Scientist: Which surface of the target, a bacterial gamma-glutamylcyclotransferase AIG2-like domain-containing protein, are we covering?

Colleague: A patch made mostly of loops, with some strand and helix, mixing aromatic and charged side chains. All structures and binding effects here come from computation rather than measurement.

Scientist: The target sequence is MRPELLFVYGTLRRGAGSRMHGLIARSGTFVGMATFQGLLYRIGTYPGAVASANPRHTVLGEIYRLRAPDFVFRRLDRYEGCGPGFGQDPEYARKRCPLTLASGEAVQAWIYLYIHHTEDLPLIPSGDFLHRSAR

The starting antibody Fv is VH: EVQLVESGGGLVQPGRSLTLSCGASGFTFSKYMMHWVRQAPGKGLEWVSGINYDSSYAGYADSVKGRFIISRDNAKNSLYLHMRSLTAEDTALYYCAKGKRRWLPRYGEFEYWGQGTLVTVSS VL: QSVLTQPPSVSAAPGQKVAISCSGSTSDDARFDVSWYQQFPGTAPKLLLYDNSERPSGIPDRFSGSKSGTSATLGITGLQTGDEAVYFCSTDDRIRRIGLFGGGTKLTVL

Predicted complex (target, then binder):
């Protein structure tokens, strides 16, 4: 089967505390750091990204090439609260989007985008969930 | 100034039905998830059911699934719990509770609580 | 399957501090976020902490919270006789779409 690329920017990142990162690491290969053109919001203790038309808006994350994408995505969809069994109230949607590698090269990867209202959520200005941001 | 006022409790025989109501004021009711939480006399708290802001989804504890139906009427700022096939284990003070987050479903965050309405299931 | 465990009681003298634990697992360990509630006899519960450590307006800073893995702790310093109550933790299992409460901890201030 063709390998799929996955971009992770939140609790699924290396060192972010989720055991689901272990699934990604066992089932794939780290490709590199990348940015997504979007805004990053804080939803309590975890983040959510939304797309932005402003190219200055960036979300930092990690790209993995998955060896068994169907197996991995079935588990990750449950973790992200989307897909079958979550009815009409999912929290994220998985979409294929262009990302920019550190080299400047554009690639297509799957990303979990936040789909609820963000008007009351704090912005993470750095776009980096693991950054201990200056103000 | 948030107020949640439960009503509709009372004494009911096993196997019968009862509908609880909760009137809400002091906030934009249609933007928040709402819940029922119950407490048997002298016991702890049990989450019973929750319904998101637009009624597109409702969740239930296993102990009540298939017997209880939660609903809301955003035009009347009202929350309901229709309980059928009641048993003695359903005897409790039933609280109406407001979720904390606008738009977002959370099943374990209860910002404001009513004073409860007592349901007693006894022959 | 999903369970939150609290000690049934704790006690300490006025002016001292106490910690109340809340332990368990859910289907979503990375998002084990805990709220705490204070309940006096004959009254409704009151939200004390949310998101593990955040205080709503009006809650004094001598109430604090922390989390490590699937274990959360409510800390109370400068104990007052008015803190005598039952304290509940709660979390949600977002995969099963249910709310969970701990069994409650009765705090006695002696």
């Amino acid at each position: 089967m063709r390998p799929e690329l996955l971009f992770v920017y939140g609790t699924l990142r290396r060192g972010a505390g989720s055991r689901m990162h272990g699934l990604i690491a066992r089932s794939g290969t780290f490709v590199g750091m990348a940015t997504f053109q979007g805004l990053l919001y804080r939803i309590g203790t975890y983040p959510g990204a939304v797309a932005s038309a402003n190219p200055r808006h960036t979300v930092l994350g990690e790209i993995y090439r998955l060896r068994a994408p169907d197996f991995v995505f079935r588990r990750l969809d449950r973790y992200e609260g989307c897909g079958p069994g979550f009815g009409q109230d999912p929290e994220y949607a998985r979409k294929r989007c262009p990302l920019t590698l550190a080299s400047g090269e554009a690639v297509q990867a799957w990303i979990y985008l936040y789909i609820h209202h963000t008007e009351d959520l704090p912005l993470i200005p750095s776009g980096d969930f693991l950054h201990r941001s200056a103000r | 100034e948030v107020q949640l006022v439960e009503s509709g409790g009372g004494l009911v025989q096993p196997g019968r039905s009862l509908t609880l109501s909760c009137g809400a004021s002091g906030f934009t009711f249609s933007k928040y998830m709402m819940h029922w939480v119950r407490q048997a006399p002298g016991k702890g708290l049990e989450w019973v059911s929750g319904i998101n802001y637009d009624s597109s989804y409702a969740g239930y504890a296993d102990s009540v699934k298939g017997r209880f139906i939660i609903s809301r009427d955003n035009a009347k700022n009202s929350l309901y719990l229709h309980m059928r096939s009641l048993t003695a284990e359903d005897t409790a003070l039933y609280y109406c509770a407001k979720g904390k987050r606008r738009w977002l479903p959370r099943y374990g965050e209860f910002e404001y609580w009513g004073q409860g309405t007592l349901v007693t299931v006894s022959s | 399957q999903s369970v939150l465990t609290q000690p049934p009681s704790v006690s300490a003298a006025p002016g001292q501090k106490v910690a109340i634990s809340c332990s368990g697992s859910t289907s979503d360990d990375a998002r084990f976020d805990v709220s705490w509630y204070q309940q006096f006899p004959g009254t409704a519960p009151k939200l004390l902490l949310y998101d593990n450590s955040e205080r709503p307006s009006g809650i004094p800073d001598r109430f604090s919270g922390s989390k490590s893995g699937t274990s959360a702790t409510l800390g109370i310093t400068g104990l007052q006789t008015g803190d005598e109550a039952v304290y509940f933790c709660s979390t949600d299992d977002r995969i099963r779409r249910i709310g969970l409460f701990g069994g409650g901890t009765k705090l006695t201030v002696l």

Numbering is sequential along each chain, with H: for heavy, L: for light and no prefix for the target. What does H:R101L + H:R106M do in CDR-H3?

Colleague: It ranks lower than the start, which we keep. Neither has a reliable modelled pose, so contacts cannot explain the difference.

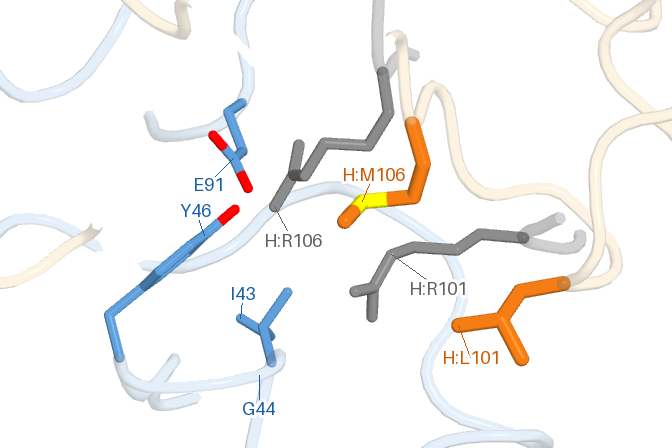
H:R101L + H:R106M near Ile43, Tyr46 and Glu91, with old side chains gray, new ones orange and target residues blue. Here and below, any dashes link polar atoms that lie close in one sampled model; some don't hold up in repeat predictions, and the text doesn't count them.

Scientist: And H:L104N + L:F32L, in CDR-H3 and CDR-L1?

Colleague: A predicted gain, giving the best design so far. A defined pose emerges, with H:Asn104 hydrogen-bonding to Tyr114, as leucine's side chain cannot, and L:Leu32 grazing Thr45. Either replacement could be responsible.

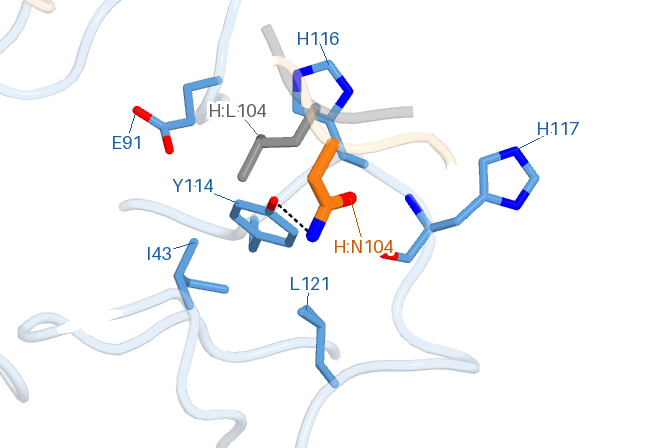
H:L104N near Tyr114, His116 and His117.

Scientist: What about H:R102L + H:W103Y + H:Y107H, all in CDR-H3?

Colleague: This mutant ranks higher and is carried forward. H:Leu102 packs against Glu119 and Asp120, giving up arginine's salt bridges. H:Tyr103 keeps tryptophan's packing on His117 but not its Glu119 contacts, and position 107 stops brushing Asp89. Elsewhere, L:Arg31 gains a hydrogen bond to Tyr79, while L:Arg97 leaves Phe86. The local contacts hardly explain the improvement.

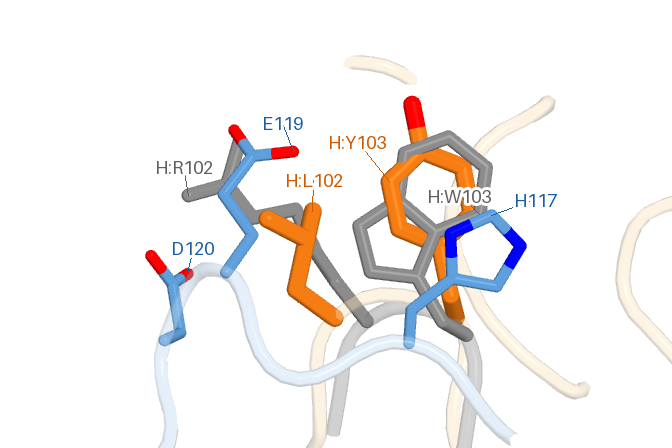
H:R102L + H:W103Y beside His117, Glu119 and Asp120.

Scientist: How does H:P105I + L:A30G + L:P56A fare?

Colleague: It ranks far lower and is dropped. H:Pro105 in CDR-H3 rested on His116, whereas isoleucine meets Asp89. In CDR-L1, L:Ala30 packed against Thr11, Gly17 and Ser18, with a backbone hydrogen bond to Thr45; glycine makes only faint contact. Position 56 in CDR-L2 stays off the target. Losing proline's rigidity or alanine's methyl could loosen these loops.

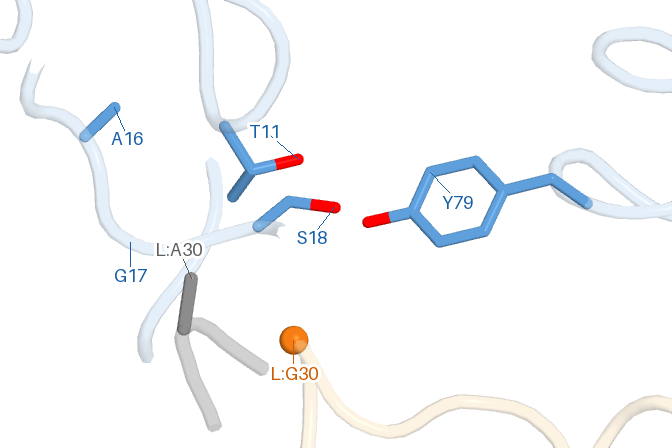
L:A30G beside Thr11, Gly17 and Ser18.

Scientist: And L:S27F alone, in CDR-L1?

Colleague: A predicted loss, so serine stays. It skimmed Arg19, while the ring finds no lasting partner. H:Arg106 gains a salt bridge with Glu91, but it and H:Arg101 lose hydrogen bonds to the Ile43 backbone, and L:Asp28 loses its bond to Tyr79. The added bulk may shift the pose.

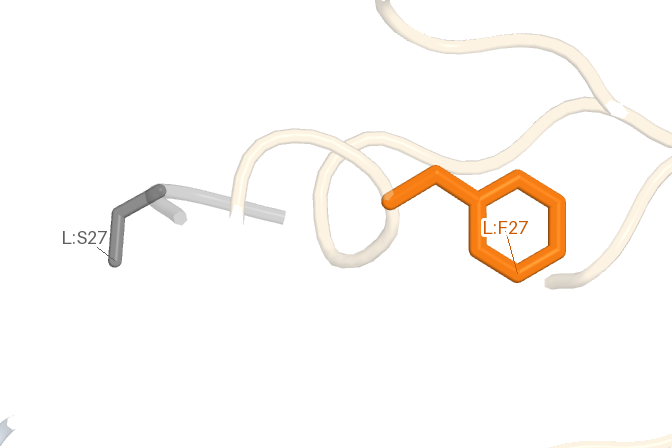
L:S27F, with the old binder laid onto the new pose and no target residue close enough to draw.

Scientist: What happens with H:R106F?

Colleague: It is predicted to be severely damaging, and we keep arginine. That side chain hydrogen-bonds to the Ile43 backbone; with phenylalanine, no convincing pose remains. The site probably needs a long hydrogen-bond donor.

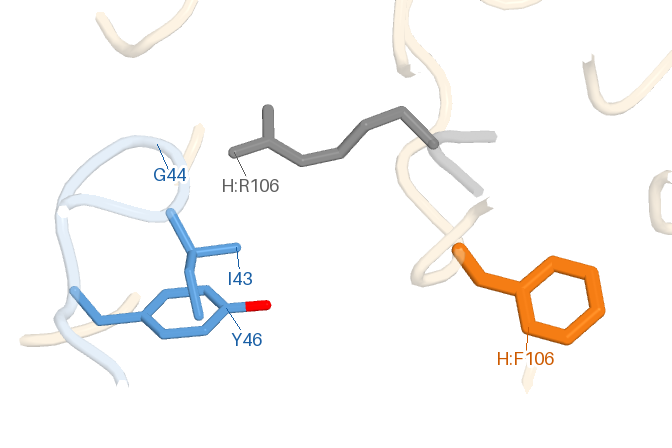
H:R106F near Ile43, Gly44 and Tyr46.

Scientist: What about L:D33A in CDR-L1?

Colleague: It is predicted to be beneficial and becomes the best design so far. Aspartate packed against Gly44 and Thr45 and hydrogen-bonded to the latter; alanine just grazes Thr45. However, L:Arg31 gains a backbone hydrogen bond to Thr45, and L:Asp51 settles against both residues, although the L:Asp28–Tyr79 and H:Arg101–Ile43 contacts go. A small, uncharged residue may let its neighbours fit better.

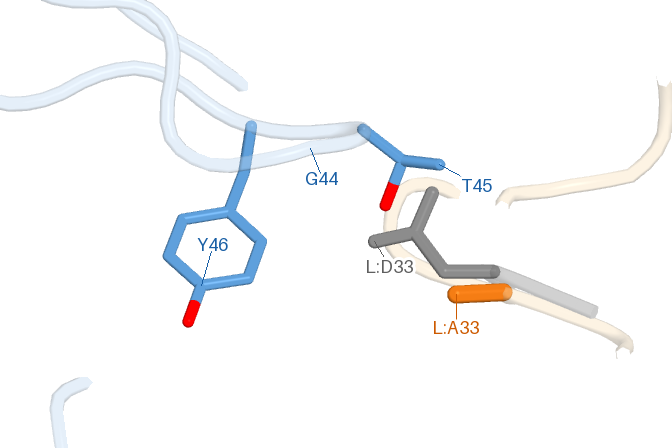
L:D33A beside Gly44, Thr45 and Tyr46.

Scientist: And H:R106L + L:R31H + L:A33S?

Colleague: A large predicted loss, so none is kept. The pose becomes uncertain, leaving no dependable counterpart to H:Arg106's bond with Ile43, L:Ala33's touch on Thr45, or L:Arg31's network around Tyr79 and Glu80. The missing arginines are likelier culprits, but serine's effect cannot be separated.

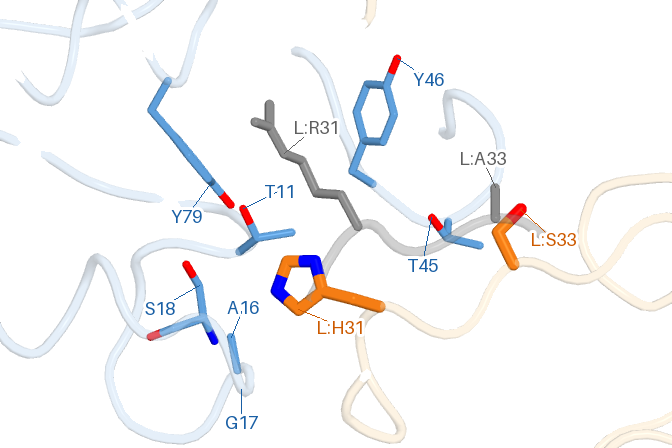
L:R31H + L:A33S near Thr11, Thr45, Tyr46 and Tyr79.

Scientist: Where does H:Y103A + L:L32T land?

Colleague: It ranks much lower and is set aside. H:Ala103 still meets His117 and adds a backbone hydrogen bond to His116, but L:Thr32 loses leucine's light contact with Thr45. Hydrogen bonds from H:Asn104 to His116 and L:Arg31 to Tyr79 also disappear. Either larger side chain may have supported its neighbour.

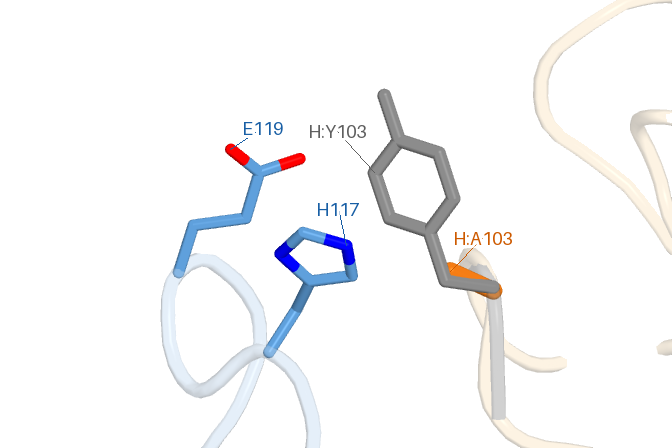
H:Y103A beside His117 and Glu119.

Scientist: What does L:R97E do in CDR-L3?

Colleague: It is predicted to be deleterious, so arginine remains. Packing on Phe86 and a hydrogen bond to the Asp89 backbone give way to packing on Gly87 and a bond to the Gln88 backbone. New heavy-chain contacts with Gln88 and Glu91 do not compensate. Negative charge plausibly suits this acidic loop poorly.

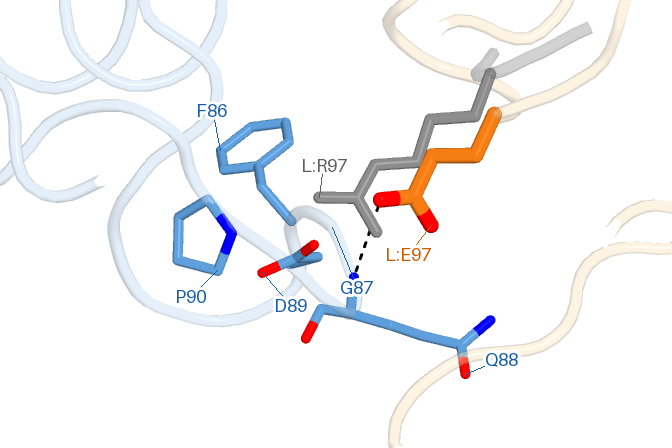
L:R97E beside Phe86, Gly87, Gln88 and Asp89.

Scientist: And H:S56T + H:R106H + L:R31Q?

Colleague: This mutant ranks far lower and is discarded, with no trustworthy pose. H:Ser56 in CDR-H2 only brushed Gln88 and Asp89, so suspicion falls on the arginines, whose reach and charge neither histidine nor glutamine reproduces.

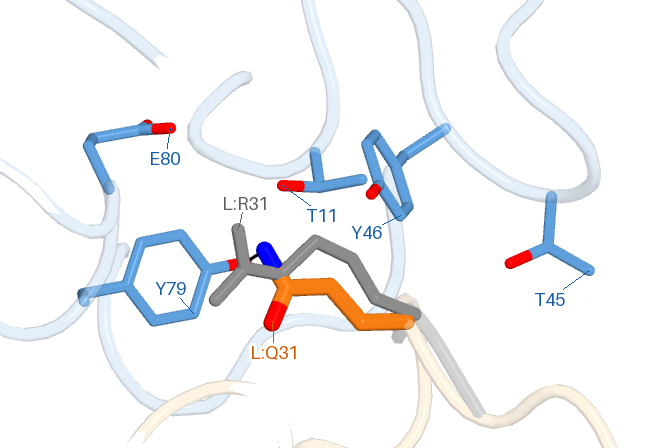
L:R31Q near Thr45, Tyr79 and Glu80.

Scientist: What about L:R31Q by itself?

Colleague: A large predicted loss, and it is not adopted. Arginine packs against Thr11, Tyr46 and Tyr79, hydrogen-bonds to Tyr79's side chain and backbone, and forms a salt bridge with Glu80. Shorter, neutral glutamine is enough to unsettle the pose, suggesting that this arginine is an anchor.

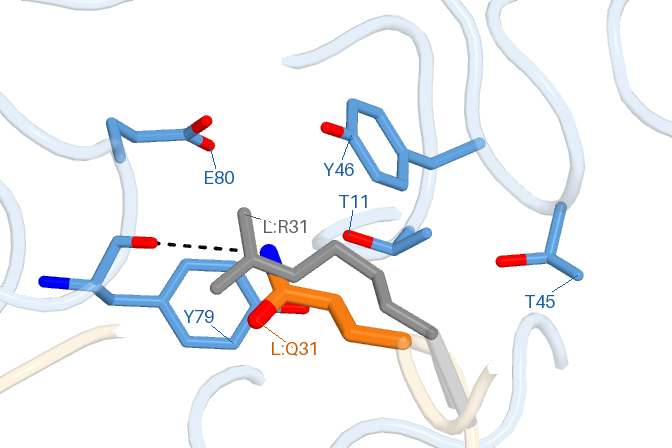
L:R31Q amid Thr11, Tyr46, Tyr79 and Glu80.

Scientist: How about H:N52D + L:D51I + L:R97N?

Colleague: It is predicted to be highly damaging and goes no further. Previously, H:Asn52 in CDR-H2 hydrogen-bonded to Asp89, L:Asp51 in CDR-L2 packed on Gly44 and Thr45, and L:Arg97 held Phe86 and Asp89. Now no pose is dependable. Aspartate facing Asp89 could be repelled, though no replacement is isolated.

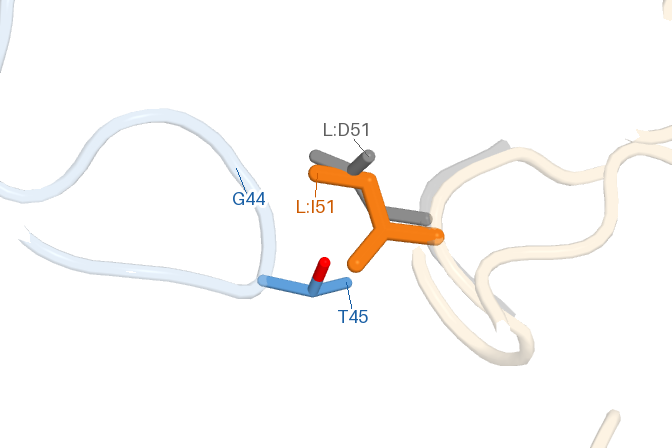
L:D51I near Gly44 and Thr45, with the mutant laid onto the earlier design's pose.

Scientist: And H:Y53I in CDR-H2?

Colleague: It ranks higher and is kept. Tyrosine hydrogen-bonded to His117, which isoleucine only brushes, while L:Asp28 regains its packing and hydrogen bond with Tyr79. The smaller side chain may allow better seating overall.

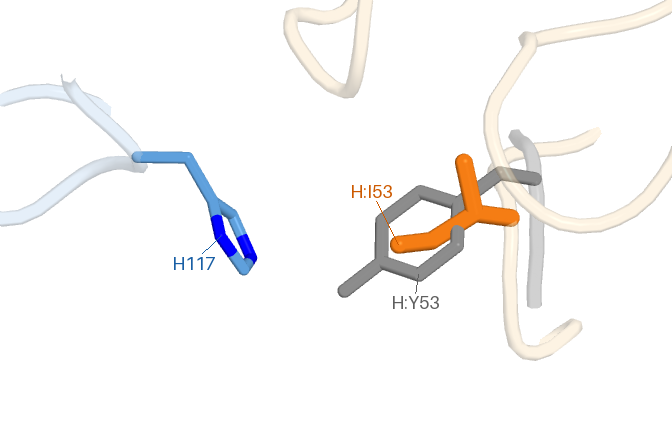
H:Y53I beside His117.

Scientist: Which design comes out best?

Colleague: That one, ranking far above the start with a confidently predicted interface. It carries H:Y53I + H:R102L + H:W103Y + H:L104N + H:Y107H + L:F32L + L:D33A.

Its sequence is VH: EVQLVESGGGLVQPGRSLTLSCGASGFTFSKYMMHWVRQAPGKGLEWVSGINIDSSYAGYADSVKGRFIISRDNAKNSLYLHMRSLTAEDTALYYCAKGKRLYNPRHGEFEYWGQGTLVTVSS VL: QSVLTQPPSVSAAPGQKVAISCSGSTSDDARLAVSWYQQFPGTAPKLLLYDNSERPSGIPDRFSGSKSGTSATLGITGLQTGDEAVYFCSTDDRIRRIGLFGGGTKLTVL

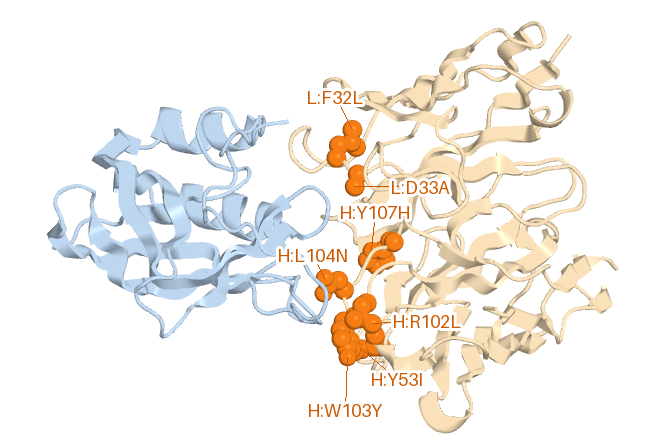
The final complex, with the target pale blue, the binder pale orange and changed side chains as orange spheres.

Scientist: So what does this target want?

Colleague: The predictions favor arginines at L:31, between Tyr46, Tyr79 and Glu80; at H:106, against Ile43 and Tyr46; and at L:97, along the Gln88–Asp89 backbone. They also favor small residues at L:27 and L:33, and isoleucine over tyrosine at H:53.

Other positions have less direct support. H:Leu102, H:Tyr103 and H:Pro105 pack along the loop from His116 to Asp120, and L:Ala30 fits against Gly17 and Ser18. H:Asn104 hydrogen-bonds to Tyr114 and His116, H:Asn52 to Asp89, and L:Asp28 to Tyr79. L:Asp29 pairs with Arg19, and L:Arg94 with Glu91.

The predictions argue against replacing the anchoring arginines, putting negative charge near Asp89, or adding bulk at L:27.